The chemical problem with this Nucleotidyltransferase domain-containing protein from Geosporobacter subterraneus is a mixed surface. Its helices, strands and loops put greasy side chains beside amides and carboxylates, so a binder has to cover the former without stranding the latter away from water or a partner.

Target sequence: MMNNSENKPISKELNQYQTIPLIIDVIIKQVDPQKIILFGSCAKRYISKNSDIDLCVVIDEIQSPKHKRKMKISLLEKLLQITEHEVDILICSKEEWEKNHKDKSTFIGKIAGEGELIYGR

Starting nanobody (VHH): QVQLQESGGGLVQAGGSLRLSCAASRSSSTILMMNWYRQPPGMQRELVATIILDHFFFYADSVKGRFTISRDRARNTVYLQMNSLKPEDTGVYYCNAYITDGERGTLQKYWGQGTQVTVSS

Predicted starting complex, target first:
């Protein structure tokens, strides 16, 4: 029964949580990431109504800084169509991740230490 | 195709406990969100508990403190531990999952066939 009973939310907060799978799906389709790491305040047990969603998206290769910037802009434009939540996306290459993820003095290393792996291939 | 199979339902006396399981048939897919719903006799299906990305948890007010949702990634199974059961908890319990399926991951929604829970006084 997918009609009114399943579209009838128990609370407004639950509807907000149900957009997270849609956000991840957009990212997977758009950039085919190696992994996605959730970090920041939303890496805690519960998400608040106004929490930003901070994601680190690791991709196989970045051809140039312009390629990275264009990819991020295109991704954020699509996410605006599906959610009003602020979604902050850091894109890095597999090479940058492997180089830095164990070094807590780097931003990537802090993400690796604080974050939660939520998608990987 | 992914199939969800619920188990663990049955007849139990008020105050008792049951543990429901929902096993996904294929493990190559990524489960982004799992939900437990219930449908009491002659009533609409209602959301009971949600787990998103093994990180965010939600419970309906009527079960908060008594029910616990959890996931075993190795067994590709989601559980609903139901304690201090009441006659009002009687109904058919359904699991529901949002899964990225296939090589590039297309978001799909799957439902189990349901398991009966009957709580007698």
């Amino acid at each position: 029964m997918m009609n009114n009973s399943e579209n009838k939310p128990i609370s407004k907060e639950l509807n907000q949580y149900q957009t997270i799978p849609l956000i991840i799906d957009v990212i997977i389709k758009q950039v085919d990431p190696q992994k996605i790491i959730l970090f920041g305040s939303c890496a805690k047990r519960y998400i608040s109504k106004n929490s930003d969603i901070d994601l680190c998206v690791v991709i196989d290769e970045i051809q140039s800084p312009k390629h990275k910037r264009k990819m991020k802009i295109s991704l954020l434009e699509k996410l605006l169509q599906i959610t009003e939540h602020e979604v902050d996306i850091l894109i890095c290459s597999k090479e940058e991740w492997e180089k830095n993820h164990k070094d807590k003095s780097t931003f990537i290393g802090k993400i690796a230490g604080e974050g939660e792996l939520i998608y990987g291939r | 195709q992914v199939q969800l199979q619920e188990s663990g339902g049955g007849l139990v006396q008020a105050g008792g406990s049951l543990r429901l399981s929902c096993a996904a048939s294929r493990s190559s897919s990524t489960i982004l969100m799992m939900n437990w719903y219930r449908q009491p006799p002659g009533m609409q299906r209602e959301l009971v508990a949600t787990i998103i990305l093994d990180h965010f948890f939600f419970y309906a007010d009527s079960v908060k403190g008594r029910f616990t949702i959890s996931r075993d990634r190795a067994r590709n199974t989601v559980y609903l531990q139901m304690n201090s059961l009441k006659p009002e908890d009687t109904g058919v319990y359904y699991c529901n999952a949002y899964i990225t399926d296939g090589e590039r991951g297309t978001l799909q929604k799957y439902w189990g066939q349901g398991t009966q829970v009957t709580v007698s006084s």

Every structure and change in binding here is computed, and nothing is measured at the bench. Numbering runs sequentially along each chain rather than by an antibody scheme, and swaps are always on the binder.

## Variant 1: L53S+G105V

In simulations of the complex, L53S+G105V is predicted to bind less favorably than the starting design. Originally, L53 in CDR2 rests against target I118, while G105 in CDR3 grazes target D25, I28 and K29. The variant cannot be placed reliably. Serine may give up a hydrophobic contact, or valine may restrict the loop, but the effects can't be separated.

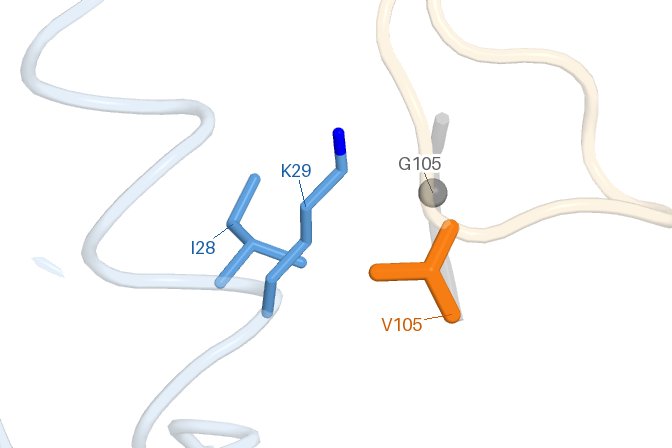
G105V near target I28 and K29, laid onto the earlier pose, with the old residue gray, the new one orange and the target's residues blue. Dashes in these pictures mark polar contacts in a single prediction; the text follows the consensus of the predictions, so the two can differ.

## Variant 2: M33I

Under M33I, predicted affinity goes down. M33 in CDR1 lies against Q18 and P21 on a target helix, and with isoleucine the binding geometry becomes uncertain. Both side chains are hydrophobic, so methionine's reach and flexibility may be what matters.

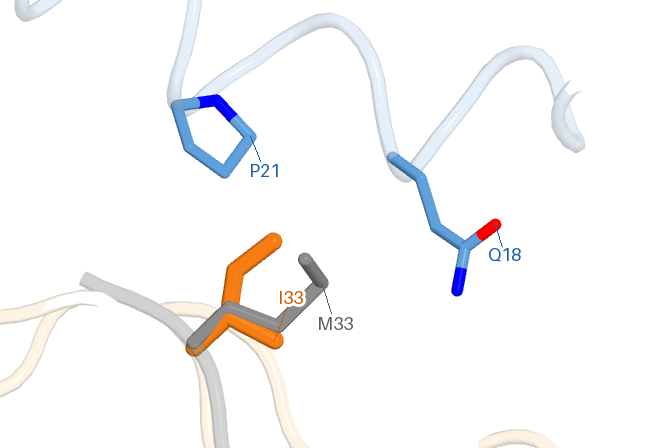
M33I beside target Q18 and P21.

## Variant 3: G105N+T106N

Summary for G105N+T106N: a predicted setback. Both original CDR3 residues only skim the target around D25 and K29. Asparagines could in principle hydrogen bond there, but no dependable arrangement emerges, and such faint starting contacts don't explain the loss.

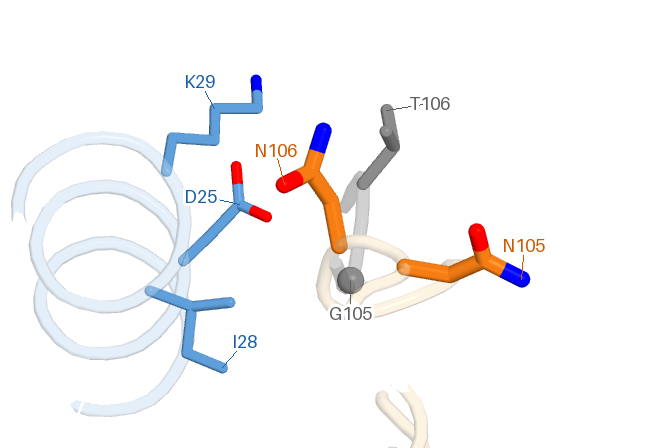
G105N+T106N near target D25, I28 and K29.

## Variant 4: L32F+M33N+F57Y

The L32F+M33N+F57Y variant is predicted to bind less favorably than the starting design, still the current lead. Beforehand, binder L32 touches target P21 and I24, binder M33 covers target Q18 and P21, and binder F57 meets target Y46. The new contacts are unresolved. Added bulk and polarity over the helix could hurt, though no single swap can be blamed.

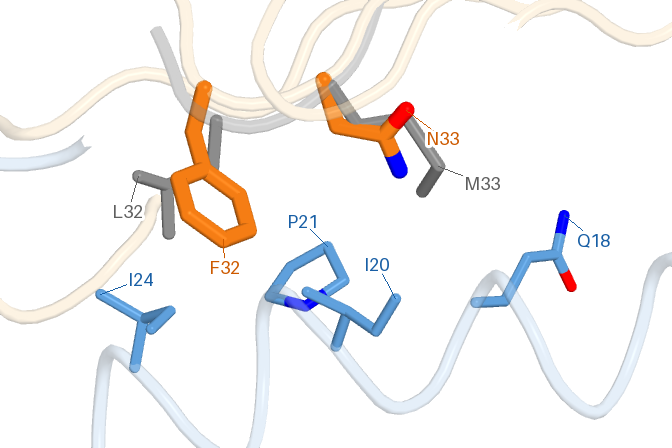
L32F+M33N laid onto the earlier pose, with target Q18, I20, P21 and I24.

## Variant 5: G102Y

With G102Y, computed affinity goes up, and this becomes the current lead. The CDR3 glycine has no lasting contact, whereas tyrosine leans on target I28 and the nanobody repositions. The ring probably buries extra hydrophobic surface, and replacing glycine may also steady the loop.

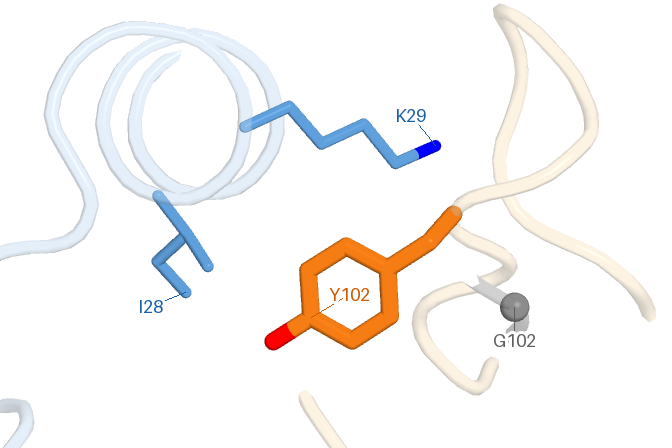
G102Y near target I28 and K29, with the old binder laid onto the new pose.

## Variant 6: F56L

F56L comes out as a predicted setback. In the current lead, F56 in CDR2 nestles among target Y17, I20, L38 and I47. The leucine version finds no convincing placement. A smaller, nonaromatic side chain plausibly fills this hydrophobic patch less well, at least with the neighboring binder residues unchanged.

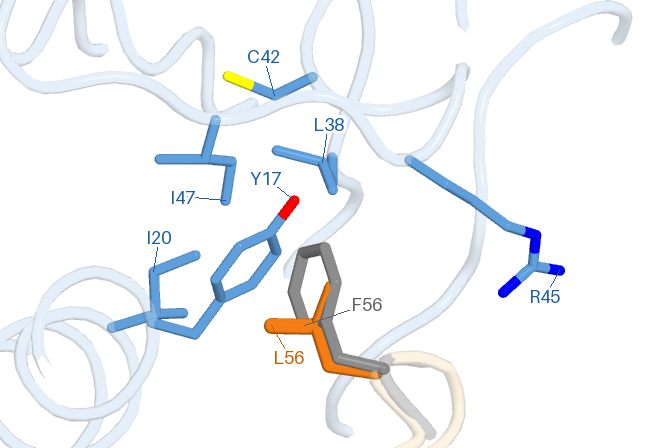
F56L laid onto the earlier pose, among target Y17, I20, L38 and I47.

## Variant 7: T50P+L107F

From the simulations, T50P+L107F is expected to bind far less favorably than the current lead. Binder T50 sits against target L14, and binder L107 against target P21 and D25. Where their replacements sit is unclear. Proline removes a backbone hydrogen bond donor and might distort the base of CDR2, while phenylalanine might crowd the target helix.

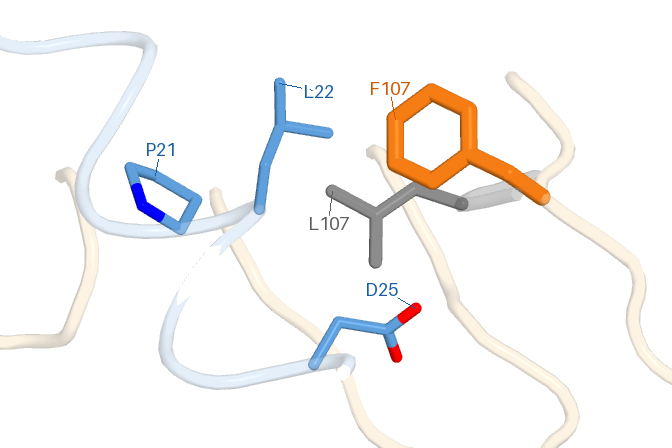
L107F laid onto the earlier pose, beside target P21, L22 and D25.

## Variant 8: I52F

Under I52F, predicted affinity holds about steady, and the swap is not kept. This CDR2 position goes from touching target Y17 and P21 to target Y17, I20 and L38. As the nanobody shifts, its N35 gains a hydrogen bond to target Q18, but its F56 leaves target I20 and its L107 leaves target D25. Gains and losses seem to cancel.

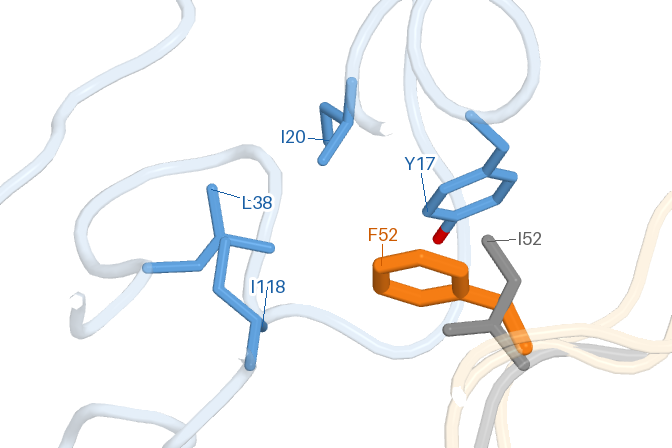
I52F with target Y17, I20, L38 and I118, the old binder overlaid on the new pose.

## Variant 9: F58L

Summary for F58L: a computed setback. The CDR2 phenylalanine contacts target L14 and Y17, while leucine, in a shifted complex, meets target N15 and Q18. Framework L47 also loses target I10. Trading hydrophobic partners for polar amides may be the cost, rather than the smaller size itself.

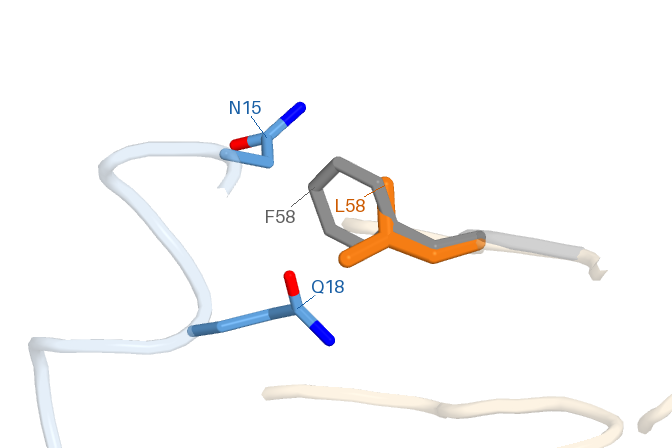
F58L near target N15 and Q18, with the old binder laid onto the new pose.

## Variant 10: T30R+G105R

In the modelled complex, T30R+G105R is predicted to bind far more favorably, and both swaps join G102Y in the current lead. In CDR1, T30 touches target Y119, whereas R30 lies along target L117 and I118 and hydrogen bonds to the backbone of target G120. In CDR3, a barely engaged glycine gives way to R105, which forms a salt bridge with target D32.

The nanobody also moves, bringing its M33 and I52 against target Q18. Arginine seems suited to both spots, offering a long stem for packing and a charged tip that donates hydrogen bonds, but how the credit divides is unknown.

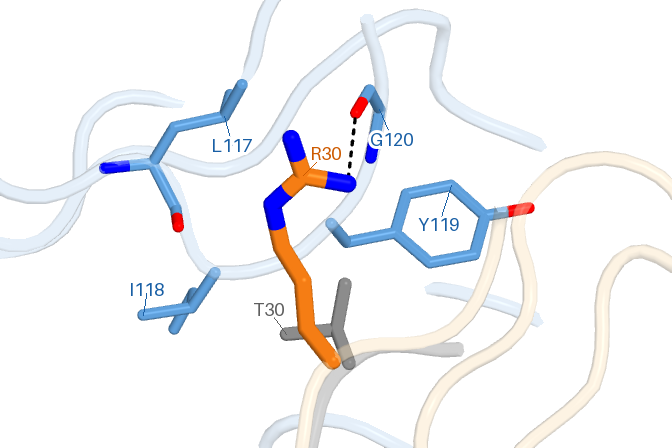
T30R beside target L117 through G120, the old binder overlaid on the new pose.

## Variant 11: L53N+H55S+F56L

Under L53N+H55S+F56L, expected affinity barely moves, so the current lead stays. The original CDR2 residues cover a largely hydrophobic patch including target I20, L38, C42 and I47. After a shift, binder N53 and S55 hydrogen bond to target E116, while binder L56 touches target Y17, A43 and E116. Binder N35 and T50 also gain hydrogen bonds to target Q18. These polar contacts may offset lost packing, which could explain why F56L is tolerated here but not alone.

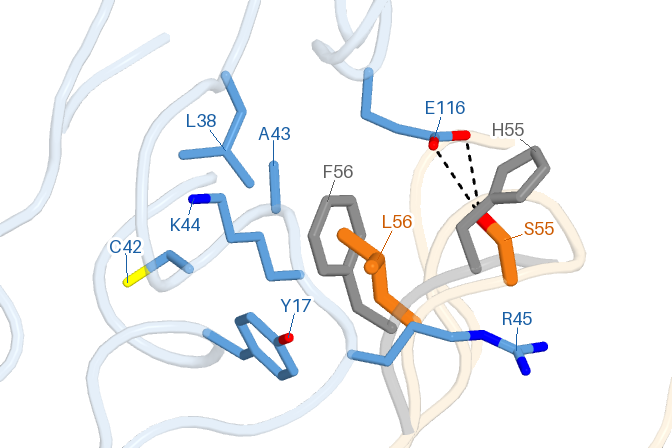
H55S+F56L with target Y17, C42, A43 and E116, the old binder laid onto the new pose.

## Variant 12: R30M+L53R

Summary for R30M+L53R: a large predicted setback. Binder M30 only brushes target I118 through G120, without arginine's backbone hydrogen bond. Position 53 leaves target I20, L38 and I118 for a salt bridge with target E116 and a hydrogen bond to the target L117 backbone. The repositioned binder also loses its L32 contact with target I24. A new salt bridge apparently cannot pay for all that.

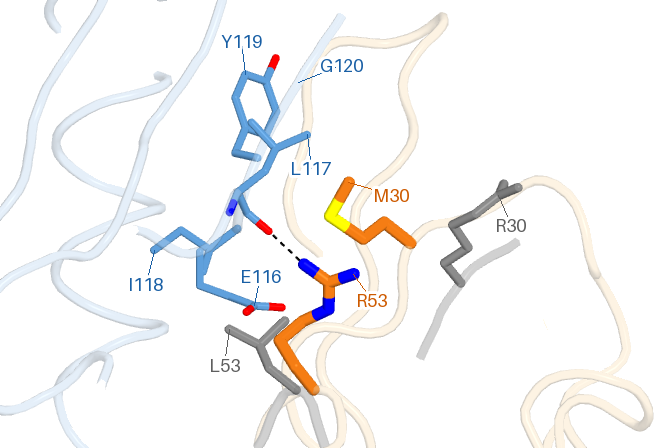
R30M+L53R along target E116 through G120, the old binder overlaid on the new pose.

## Variant 13: H55S

The H55S variant is predicted to bind about as favorably as the current lead and is not carried forward. Serine keeps histidine's hydrogen bond to the backbone of target C42 but drops its packing against target C42, A43 and I47. The ring therefore looks dispensable.

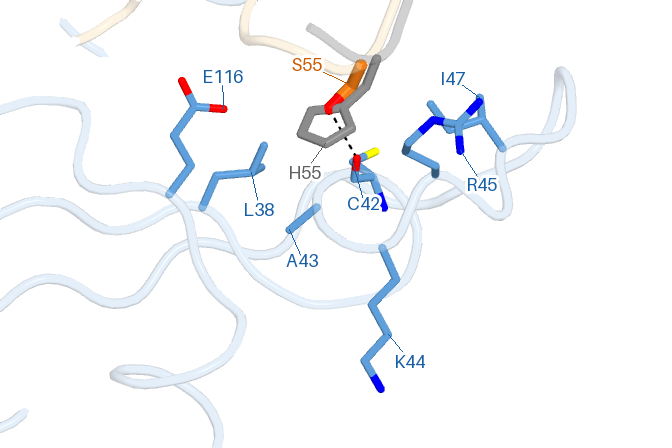
H55S near target C42, A43, I47 and E116.

## Variant 14: Y98V+Y102F+K109L

Under Y98V+Y102F+K109L, predicted affinity falls sharply. Binder position 98 touches target P21 either way, and 109 has no stable contact. Binder Y102, by now against target Y119, G120 and R121, becomes a phenylalanine lying over target L117 through G120, and binder M33 loses target Q18. The missing ring at 98 or hydroxyl at 102 could matter, but the contacts hardly explain so large a drop.

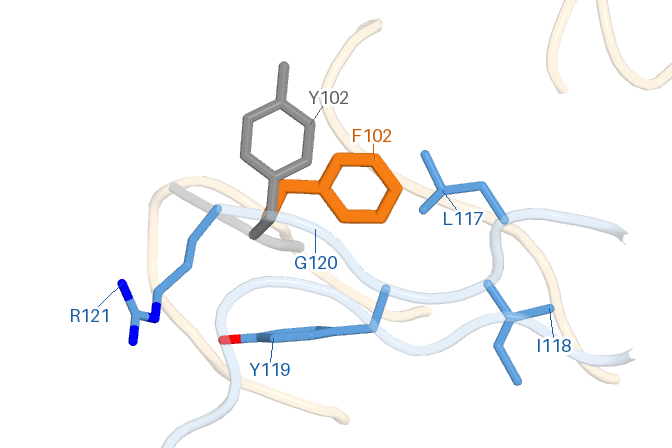
Y102F beside target L117 through R121.

## Variant 15: R30K+Y98F+T100R

R30K+Y98F+T100R amounts to a large computed setback. In the current lead, R30 and T100 hydrogen bond to the target backbone at G120 and I118 respectively, and binder Y98 rests on target P21. The variant gives no trustworthy geometry. Arginine may be too bulky for threonine's place, and lysine may not reproduce arginine's bonding, but neither is tested alone.

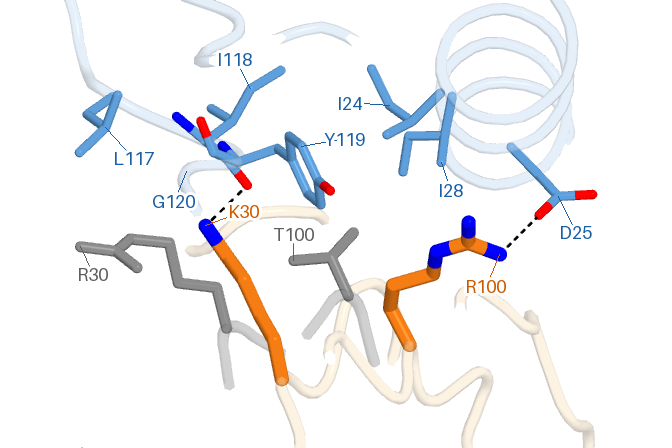
R30K+T100R with target I24, D25, I28 and L117 through G120.

## Variant 16: I52L+F58A+T106S

In simulations, the I52L+F58A+T106S variant is predicted to bind more favorably, and it becomes the current lead. Binder L52 keeps target Y17 and I20 while releasing Q18. Position 58 moves from target I10 and L14 to target E13, L14 and Y17, and 106 stays peripheral. In the shifted complex, binder N35 hydrogen bonds to target Q18 and framework L47 meets target L14.

Alanine may let the helix settle closer in a way that leucine at 58 does not, although the accompanying swaps and different background leave that unproven.

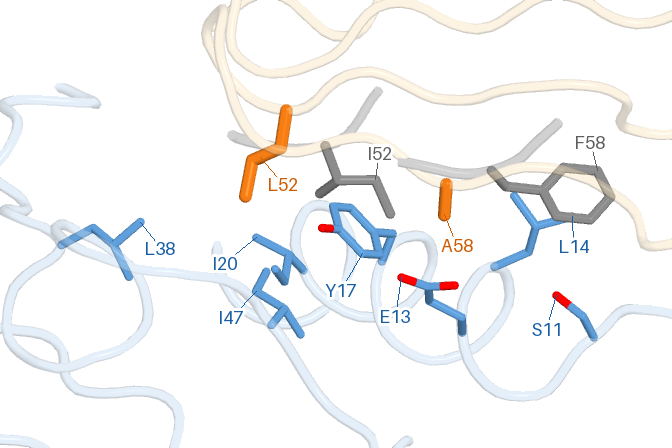
I52L+F58A with target E13, L14, Y17 and I20.

## Variant 17: R30K+R105K+S106D

Under R30K+R105K+S106D, modelled affinity goes down. Binder K105 preserves the salt bridge to target D32, but binder K30 scarcely reaches target L117, where arginine covers both L117 and I118. Binder D106, like serine, only grazes target I28. Framework R73 also loses its salt bridge to target E116, and binder T100 its packing on target I118. The likely cost is a looser hold on that strand, despite the conserved positive charges.

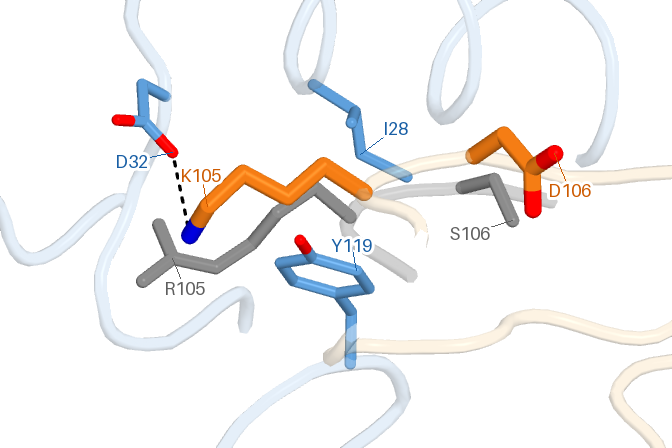
R105K+S106D near target I28, D32 and Y119.

## Variant 18: N35M+Y59T

Summary for N35M+Y59T: a large predicted setback. Binder N35 hydrogen bonds to target Q18, whereas methionine finds no steady partner. Position 59 only skims target L14 in either form. The nanobody shifts, losing the hydrogen bond from its T50 to target Q18 and the salt bridge from its R73 to target E116. Disrupted bonding around that glutamine is a plausible cause, though Y59T may contribute.

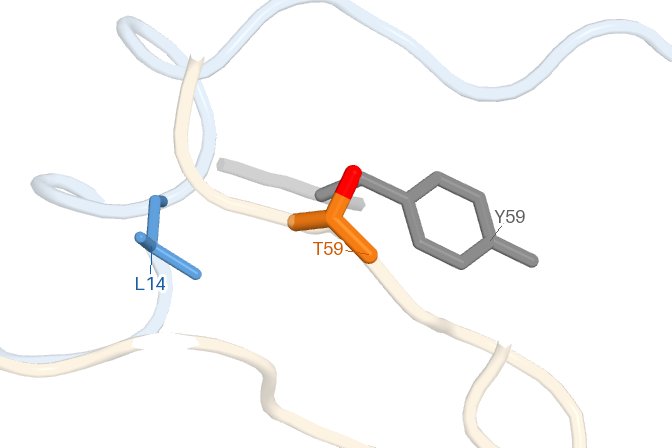
Y59T near target L14.

## What this target wants

The best design overall is variant 16, which carries T30R+I52L+F58A+G102Y+G105R+T106S and is predicted to bind far better than the start.

Final sequence: QVQLQESGGGLVQAGGSLRLSCAASRSSSRILMMNWYRQPPGMQRELVATILLDHFFAYADSVKGRFTISRDRARNTVYLQMNSLKPEDTGVYYCNAYITDYERRSLQKYWGQGTQVTVSS

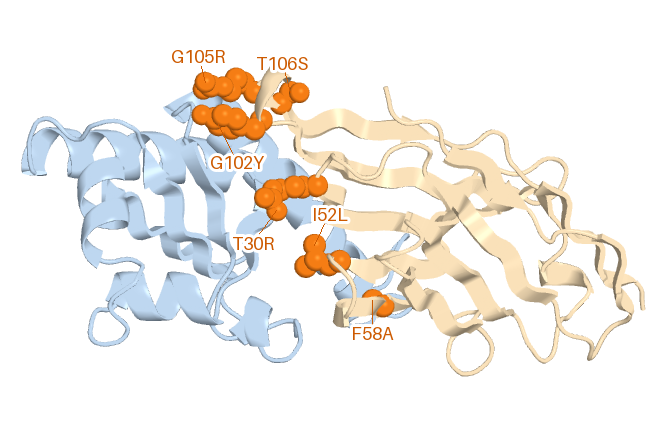
The final complex, with the target pale blue, the binder pale orange and side chains that differ from the start as orange spheres.

The predictions favor hydrophobic cover over target L14, Y17, I20, P21 and I24, supplied by binder L32, M33, L47, L52, F56, A58, Y98 and L107. Shape appears to count: flexible methionine at 33 and an aromatic ring at 56 each beat a conservative replacement, while 58 can be as small as alanine. Within this patch, target Q18 finds polar partners in binder N35 and T50.

Along the target's C-terminal strand and tail, the favored binder has arginine at 30, leucine at 53, threonine at 100 and tyrosine at 102. Positive side chains at binder 73 and 105 pair with target E116 and D32 respectively, and binder 55 tolerates a small polar residue.

The predictions argue against M33I, F56L or F58L alone and, with less certainty about the culprit, against combinations that replace binder R30, N35, T50, Y98, T100 or Y102. They also discourage assuming that lysine can stand in for arginine, or that a new salt bridge is worth the packing it displaces.